Interviewer: What is the target?

Designer: A KTSC domain-containing protein from Fusobacterium, or possibly one domain of it. The site is mostly a surface of beta strands, mixing hydrophobic and charged side chains.

Interviewer: The target sequence is: MDNIFLKNLDSELLKHLEYIPDKNILVVTFQNNNEYLYENVTSEIFETLKTAKSNPLYEYSYGKCFHRLIRSFPDVYIFHKIG

The starting binder, a nanobody numbered sequentially along its chain, is: QVQLQESGGGLVAAGGSLRLSCAASGNTSSIWRMGWYRQAPGKERELVASIIRGGGTDYADSVKGRFTISRDNAKNTVYLAMASLKPEDTAVYYCAAKELIILDGPPRGVKVNNYWGQGTQVTVSS

Folding the sequences together gives this model.
Amino acid sequence: MDNIFLKNLDSELLKHLEYIPDKNILVVTFQNNNEYLYENVTSEIFETLKTAKSNPLYEYSYGKCFHRLIRSFPDVYIFHKIG
Amino acid sequence: QVQLQESGGGLVAAGGSLRLSCAASGNTSSIWRMGWYRQAPGKERELVASIIRGGGTDYADSVKGRFTISRDNAKNTVYLAMASLKPEDTAVYYCAAKELIILDGPPRGVKVNNYWGQGTQVTVSS
Repeated sequence: MDNIFLKNLDSELLKHLEYIPDKNILVVTFQNNNEYLYENVTSEIFETLKTAKSNPLYEYSYGKCFHRLIRSFPDVYIFHKIG
Repeated sequence: QVQLQESGGGLVAAGGSLRLSCAASGNTSSIWRMGWYRQAPGKERELVASIIRGGGTDYADSVKGRFTISRDNAKNTVYLAMASLKPEDTAVYYCAAKELIILDGPPRGVKVNNYWGQGTQVTVSS
């Protein structure tokens, strides 16, 4: 499966996303240019994040969606600072 | 394993333009970010611009609107188009590449390797 890229997101927190579906890995570039890799991000979780701007449950926000789905569960979504 | 070769530096008058090129060779399959850093005399090396494999770009505030990074995936080459150059842009410009290696297994290992070019001098005269 091909990697999925979202770039220059309309978000105060997130700048770029790269999803690696074969490995369940999400690579995040934040607006401050810090970079993190998150493990165990299933395609369902990524699809929810990808469509956050159309989802009232996350107030139409990539940042709130990311925080509530992934960042709030660091024992599930193991993360590595990569840059 | 990855070699970077810069070109395009030189002397240019303020307000002028220059285009830097950086060709990557060797095992480039795991490179996920390439970019340009610069170092002026007596200063620390700073990020100028970078581009990820999917085309997302990042710029230092001091160069936004004047510099453009781009990538030719077929040639494994990144370019830095520099316009409206100012004397404060004078520096040695370094091409950089980040390799991301993800090791299988629980727990998964992550290895980041950074590669640097030799640098190219850019001098902007007033």

How do they meet?

Designer: All structures and binding outcomes here come from assessing computer-modelled interfaces, not from measurement. The binder's CDR1 loop lies by target Thr29 and Glu35, CDR2 by Phe5, Lys15 and His16, and CDR3 across Ile25, Leu37 and Ile82. Each mutant is built from, and compared with, the reference, meaning the best design so far.

Interviewer: Good or bad for binding: Gly55Asp with Asp58Gln, both in CDR2?

Designer: Bad, by prediction. In the reference, Gly55 grazes target Lys7, while Asp58 forms a salt bridge with target Lys15 and a hydrogen bond to His16. The mutant has no reliable placement. Neutral glutamine cannot keep a salt bridge, but either swap could be responsible.

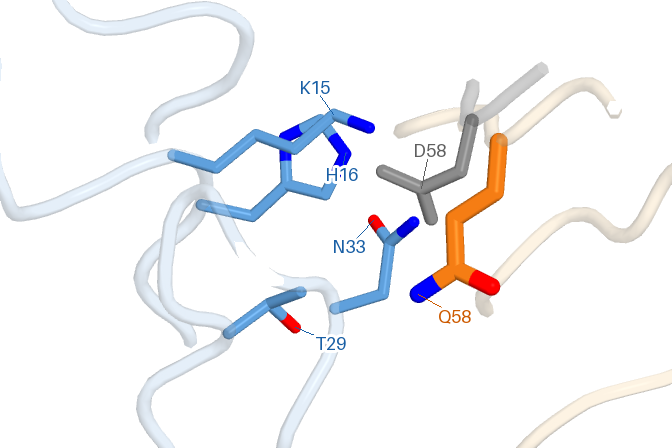
Asp58Gln near target Lys15, His16, Thr29 and Asn33, with the old side chain gray, the new one orange and target residues blue, as in all close-ups. Only one of the repeated predictions is pictured each time, with dashes for its possible hydrogen bonds; the text goes by what most predictions agree on, which may be fewer bonds.

Interviewer: Does Arg53Lys with Ile102Phe strengthen, weaken or preserve binding?

Designer: It weakens it greatly, by this estimate. Arg53 in CDR2 rests against target Phe5, and Ile102 in CDR3 against target Ile25 and Leu37. Lysine lacks arginine's flat end, and phenylalanine is bulkier than isoleucine. Either might spoil the fit, but the mutant's position is too uncertain to tell.

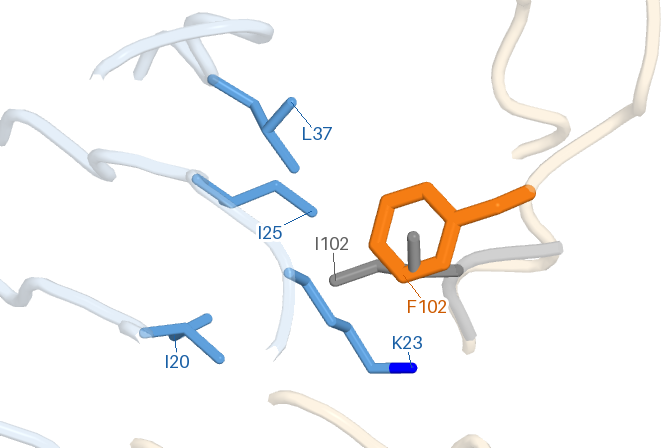
Ile102Phe beside target Ile20, Lys23, Ile25 and Leu37.

Interviewer: Does Leu100Lys with Asp104Asn, in CDR3, improve on the reference?

Designer: No, predicted binding declines sharply. Leu100 nestles against target Leu37 and Ile82, whereas Asp104 only brushes target Lys23. No dependable complex emerges. Putting a charge on that hydrophobic patch is a plausible cost, though the swaps are not separated.

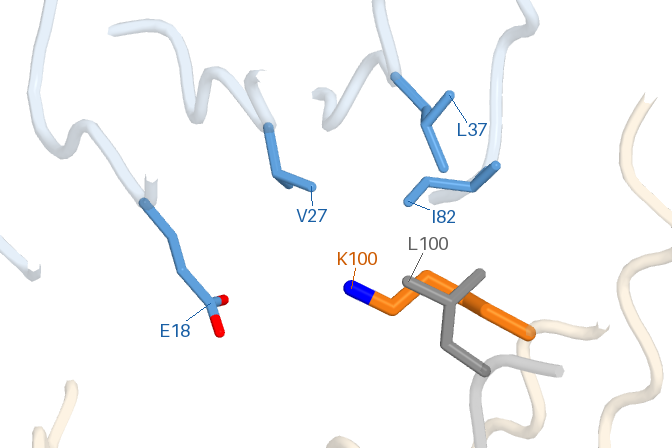
Leu100Lys with target Glu18, Val27, Leu37 and Ile82.

Interviewer: After Asp58Gln and Val110Gly, does the binder attach better?

Designer: No, it is expected to attach far less well, and the model cannot settle where. Glutamine gives up the charge that pairs with target Lys15. Glycine removes the CDR3 side chain lying against target Leu37 and His80, so two separate footholds may suffer.

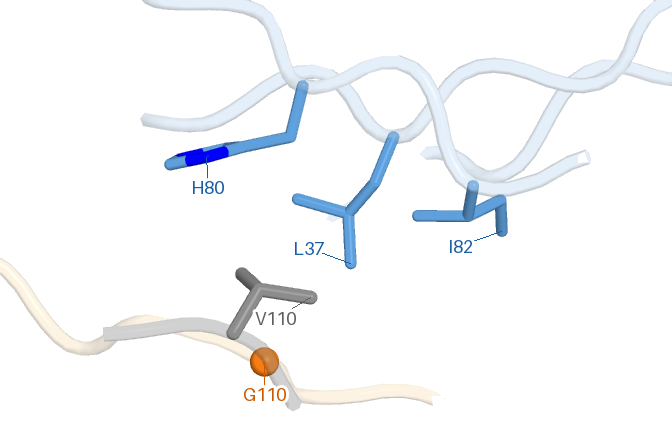
Val110Gly, overlaid on the reference pose, near target Leu37, His80 and Ile82.

Interviewer: Is Arg108Tyr, in CDR3, a favourable change?

Designer: Yes, strongly favourable in the prediction, and it becomes the reference. Arg108 lies against target Ile25 and Glu39 and hydrogen-bonds to the backbone of Lys23. Tyr108 packs against all three, and its backbone hydrogen-bonds to Glu39. Elsewhere, binder Trp32 gains contact with target Val27, and binder Lys98 bonds to the backbone of target Ile82. A neutral ring probably suits this spot because it covers hydrophobic surface without bringing positive charge near a lysine.

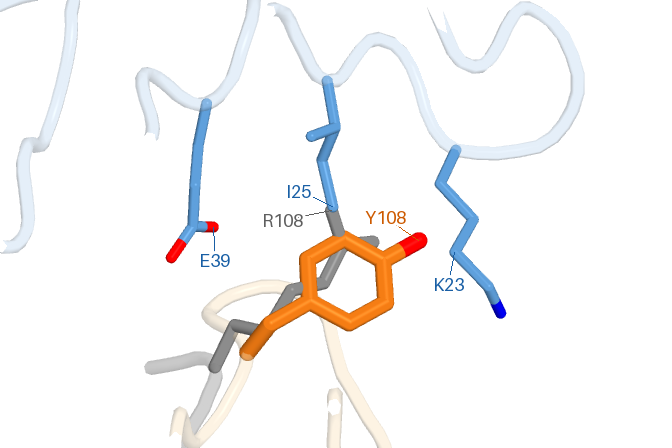
Arg108Tyr among target Lys23, Ile25 and Glu39.

Interviewer: Ile52Ser with Lys98Ile: good or bad?

Designer: Very bad, as computed, with no trustworthy arrangement. Ile52 in CDR2 leans on target His16, and serine offers much less surface. Lys98 in CDR3 has its new hydrogen bond plus a salt bridge to target Glu35, and an isoleucine side chain can make neither. The blame could lie with either swap.

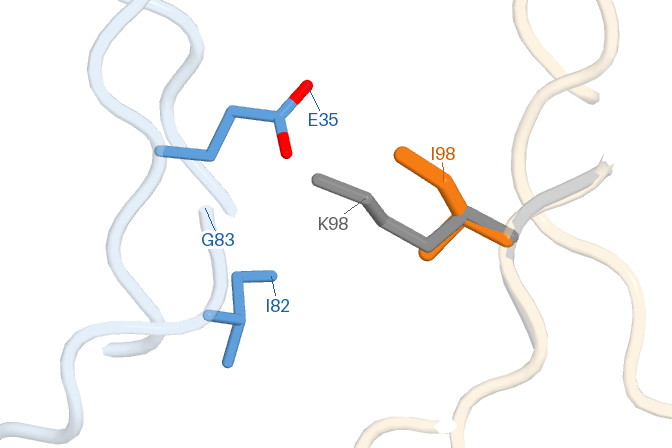
Lys98Ile, superimposed on the reference pose, near target Glu35, Ile82 and Gly83.

Interviewer: What is your estimate for Arg33Gln with Lys98Phe?

Designer: It weakens predicted binding severely. Arg33 in CDR1 hydrogen-bonds to target Thr29 and, like Lys98, forms a salt bridge with target Glu35. The pair removes both positive partners of that glutamate, which may be why no convincing pose is found.

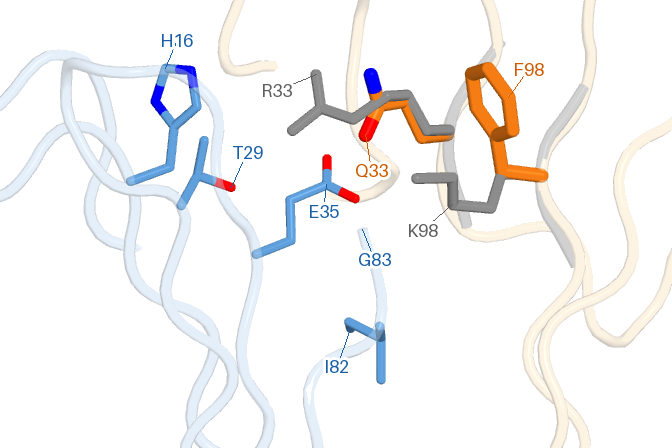
Arg33Gln and Lys98Phe, laid onto the reference pose, with target His16, Thr29, Glu35, Ile82 and Gly83.

Interviewer: Against the reference, does Gly54Val in CDR2 improve binding?

Designer: No, modelled binding falls a long way. Gly54 skims target Phe5 and Lys7. Valine packs against Phe5, but binder Arg53 loses its own contact there. The hydrogen bonds from binder Asp58 to target His16 and from binder Lys98 to target Ile82 also go. I infer that a branched side chain unsettles the loop.

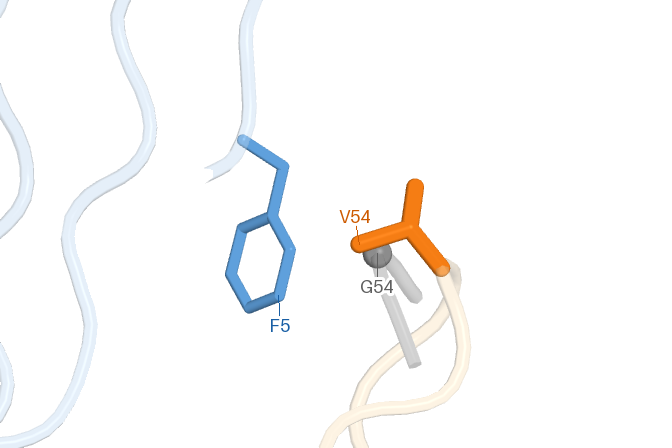
Gly54Val next to target Phe5.

Interviewer: Does the binder attach better with Arg53Leu and Ile102Phe?

Designer: No, far less well, the prediction says, and its placement is unresolved. In this reference, Arg53 both touches target Phe5 and forms a salt bridge with Glu18, which leucine cannot do. Phenylalanine again adds bulk where Ile102 meets target Ile25 and Leu37, so the cause stays ambiguous.

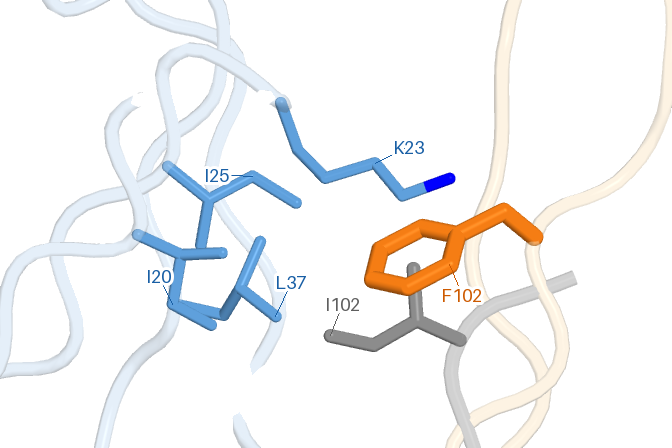
Ile102Phe and the surrounding target residues Ile20, Lys23, Ile25 and Leu37.

Interviewer: Would Gly56Tyr in CDR2 be favourable?

Designer: No, it is predicted to be unfavourable. Glycine hardly reaches target Lys7 and His16, while tyrosine contacts both, plus Asn8. However, binder Arg33 loses its hydrogen bond to target Thr29, binder Lys98 its bond to Ile82, and binder Leu100 its contact with Leu37. The local gain seems to cost fit elsewhere.

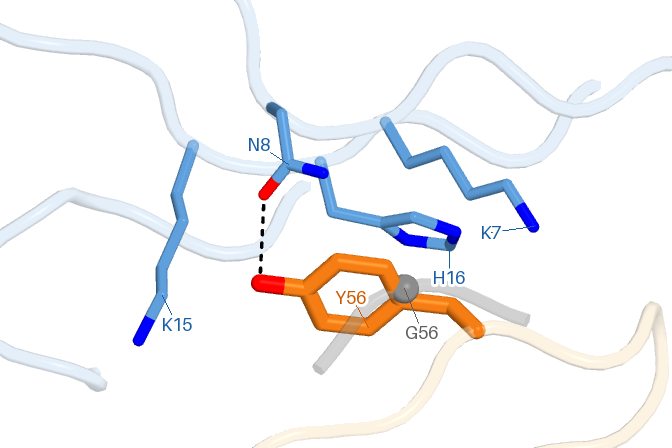
Gly56Tyr with target Lys7, Asn8, Lys15 and His16.

Interviewer: Good or bad: Asp58Gly with Tyr108Ser?

Designer: Very bad, by calculation, and it yields no credible complex. Glycine removes the side chain engaging target Lys15 and His16. Serine removes the ring spanning target Lys23, Ile25 and Glu39. Both losses could matter, in unknown proportions.

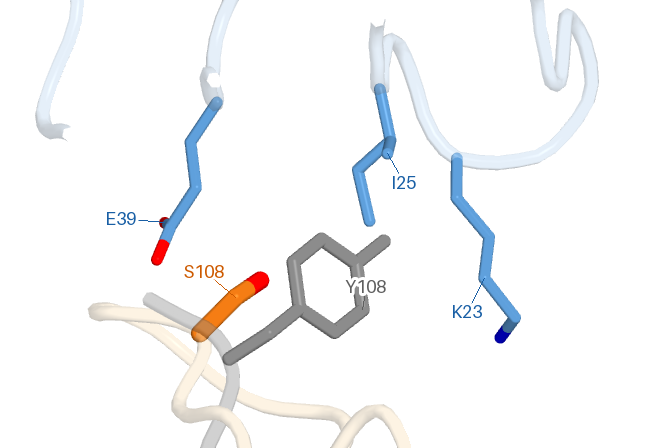
Tyr108Ser near target Lys23, Ile25 and Glu39.

Interviewer: Does Ile102Phe alone strengthen, weaken or preserve binding?

Designer: It weakens it greatly, by this estimate. The ring keeps isoleucine's contacts with target Ile25 and Leu37 and adds Ile20 and Lys23. Yet three CDR3 neighbours lose contacts: Lys98 its salt bridge with target Glu35, Leu100 its packing with Leu37, and Tyr108 its packing with Glu39. The larger side chain probably displaces the loop, and it may also account for the earlier pairs containing it.

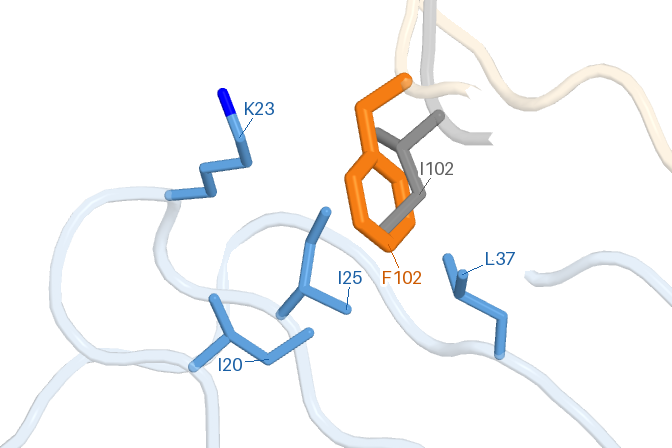
Ile102Phe as a single swap, with target Ile20, Lys23, Ile25 and Leu37.

Interviewer: Does Trp32His in CDR1 improve on the reference?

Designer: Yes, predicted binding improves, and this is the new reference. Trp32 hydrogen-bonds to target Glu18 and lies against Val27, Glu35 and Ile82. His32 trades all that for a hydrogen bond to Glu35. A smaller polar ring may suit this acidic spot better, even though it touches less.

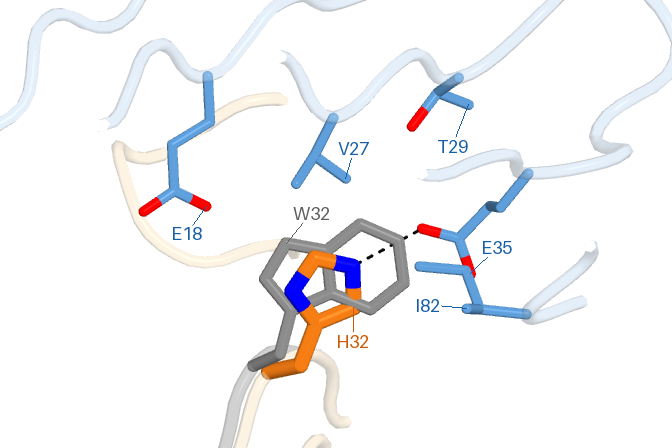
Trp32His with target Glu18, Val27, Thr29, Glu35 and Ile82.

Interviewer: After Arg53Phe, does the binder attach better?

Designer: No, much less well in the model. Arginine lies against target Phe5, but the new ring finds no lasting contact. Binder Ile52 picks up Phe5 and binder His32 packs against target Glu35, while binder Arg33 loses its bond to Thr29 and binder Lys98 its salt bridge to Glu35. Arginine's reach and charge may help position the binder.

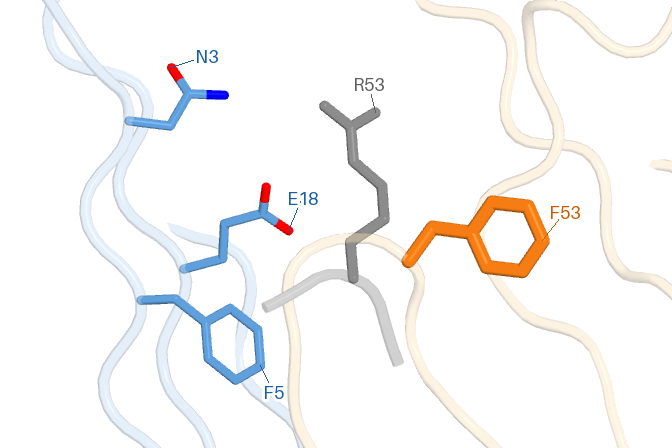
Arg53Phe near target Asn3, Phe5 and Glu18.

Interviewer: Is Leu103Tyr with Asp104Gly, in CDR3, favourable?

Designer: Yes, it is computed to be favourable, and both swaps join the reference. Neither position holds a steady contact with the target before or after, so contacts do not explain the gain. Loop shape might change, but neither swap can be credited alone.

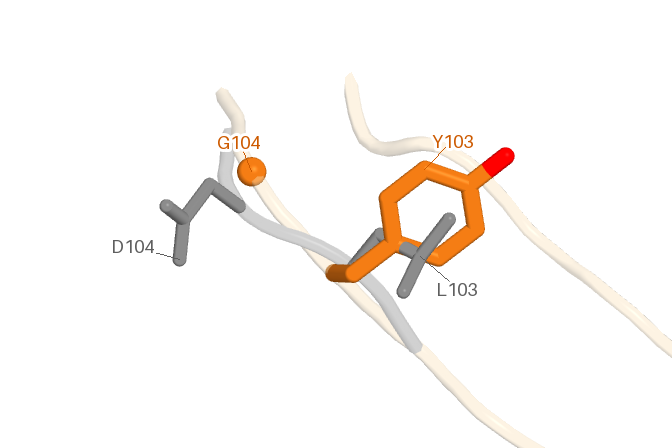
Leu103Tyr and Asp104Gly, with no target residue close enough to draw.

Interviewer: Gly56Ser: good or bad?

Designer: Very bad, according to the prediction. Serine firms up glycine's faint contact with target Lys7 and His16, which does not explain the decline. Since both small serine and large tyrosine fare worse here, I suspect the loop needs a backbone shape that glycine adopts more easily.

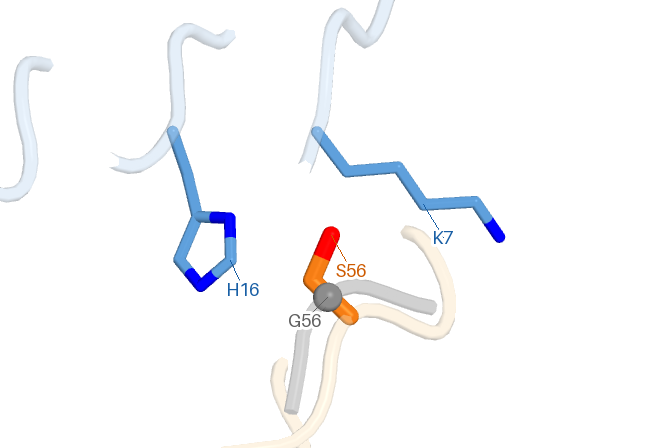
Gly56Ser beside target Lys7 and His16.

Interviewer: What is your estimate for Leu100Tyr?

Designer: It weakens expected binding substantially. Leu100 now rests on target Ile82 alone. Tyrosine keeps that, adds Val27 and Leu37, and hydrogen-bonds to Glu18. These gains leave the result unexplained, though a rigid ring may fit less comfortably than leucine.

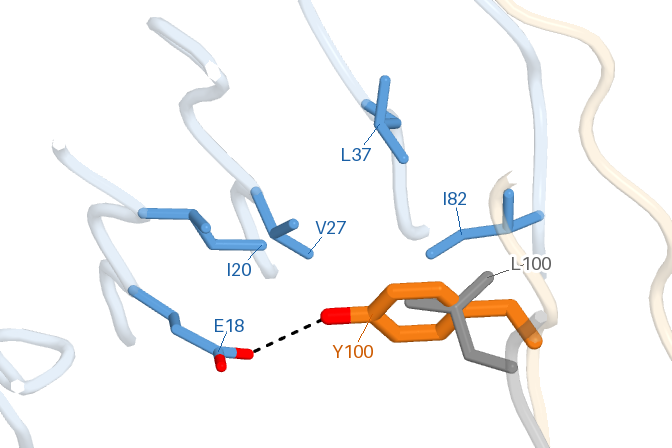
Leu100Tyr among target Glu18, Ile20, Val27, Leu37 and Ile82.

Interviewer: Does Arg33Ile with Tyr108Asp improve on the reference?

Designer: No, predicted binding drops steeply, and the mutant cannot be placed with confidence. Isoleucine cannot reproduce Arg33's bonds to target Thr29 and Glu35. Aspartate replaces the ring covering target Ile25 with a negative charge near Glu39. Either could be costly.

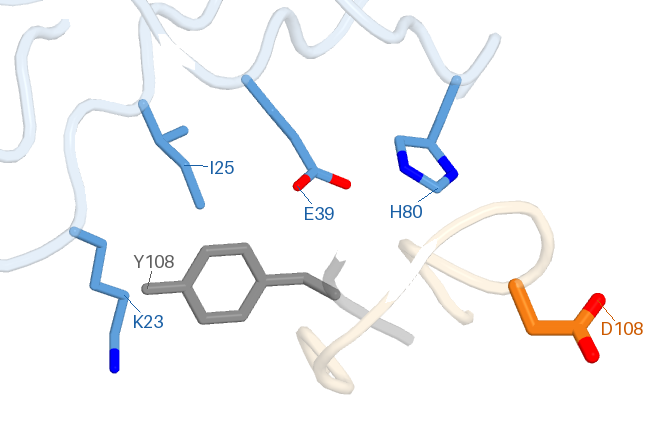
Tyr108Asp, overlaid on the reference pose, with target Lys23, Ile25, Glu39 and His80.

Interviewer: Does the binder attach better after Tyr108Arg?

Designer: No, it is predicted to attach less well. Arginine keeps the packing with target Lys23, Ile25 and Glu39 and the backbone bond to Glu39. It adds a hydrogen bond to Lys23's backbone, and binder His32 gains packing with target Glu35. But its positive charge sits close to Lys23's, suggesting that avoiding repulsion is part of tyrosine's advantage.

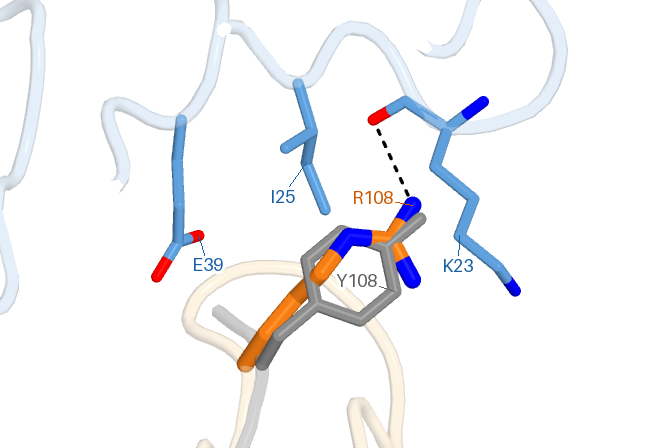
Tyr108Arg among target Lys23, Ile25 and Glu39.

Interviewer: Which design is best overall?

Designer: The one carrying Trp32His, Leu103Tyr, Asp104Gly and Arg108Tyr. It is predicted to bind far better than the start, with a confidently modelled interface. Its sequence is: QVQLQESGGGLVAAGGSLRLSCAASGNTSSIHRMGWYRQAPGKERELVASIIRGGGTDYADSVKGRFTISRDNAKNTVYLAMASLKPEDTAVYYCAAKELIIYGGPPYGVKVNNYWGQGTQVTVSS

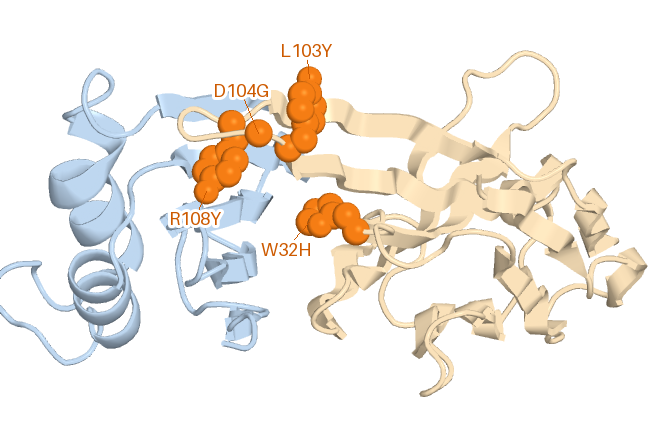
The whole final complex, with the target pale blue, the binder pale orange and side chains that differ from the start as orange spheres.

Interviewer: So what does this target want from a binder?

Designer: The predictions favour a neutral aromatic, Tyr108, over target Lys23, Ile25 and Glu39. Along the hydrophobic stretch of target Ile25, Leu37 and Ile82, they favour aliphatic side chains: binder Leu100 and Ile102, supported by Val110 and Val112.

Around target Glu35, they favour a small polar ring, binder His32, alongside positive Arg33 and Lys98. In CDR2, the favoured design keeps Arg53 against target Phe5, Ile52 against His16 and negative Asp58 facing Lys15. The evidence for binder positions 33, 52, 58, 98 and 110 comes only from paired swaps, and 112 is untested.

The predictions argue against positive charge at binder position 108, aromatic rings at 53, 100 or 102, and replacing Gly54 or Gly56. Extra contacts at one position often come with losses elsewhere, so the favoured side chains are those that let all three loops stay seated.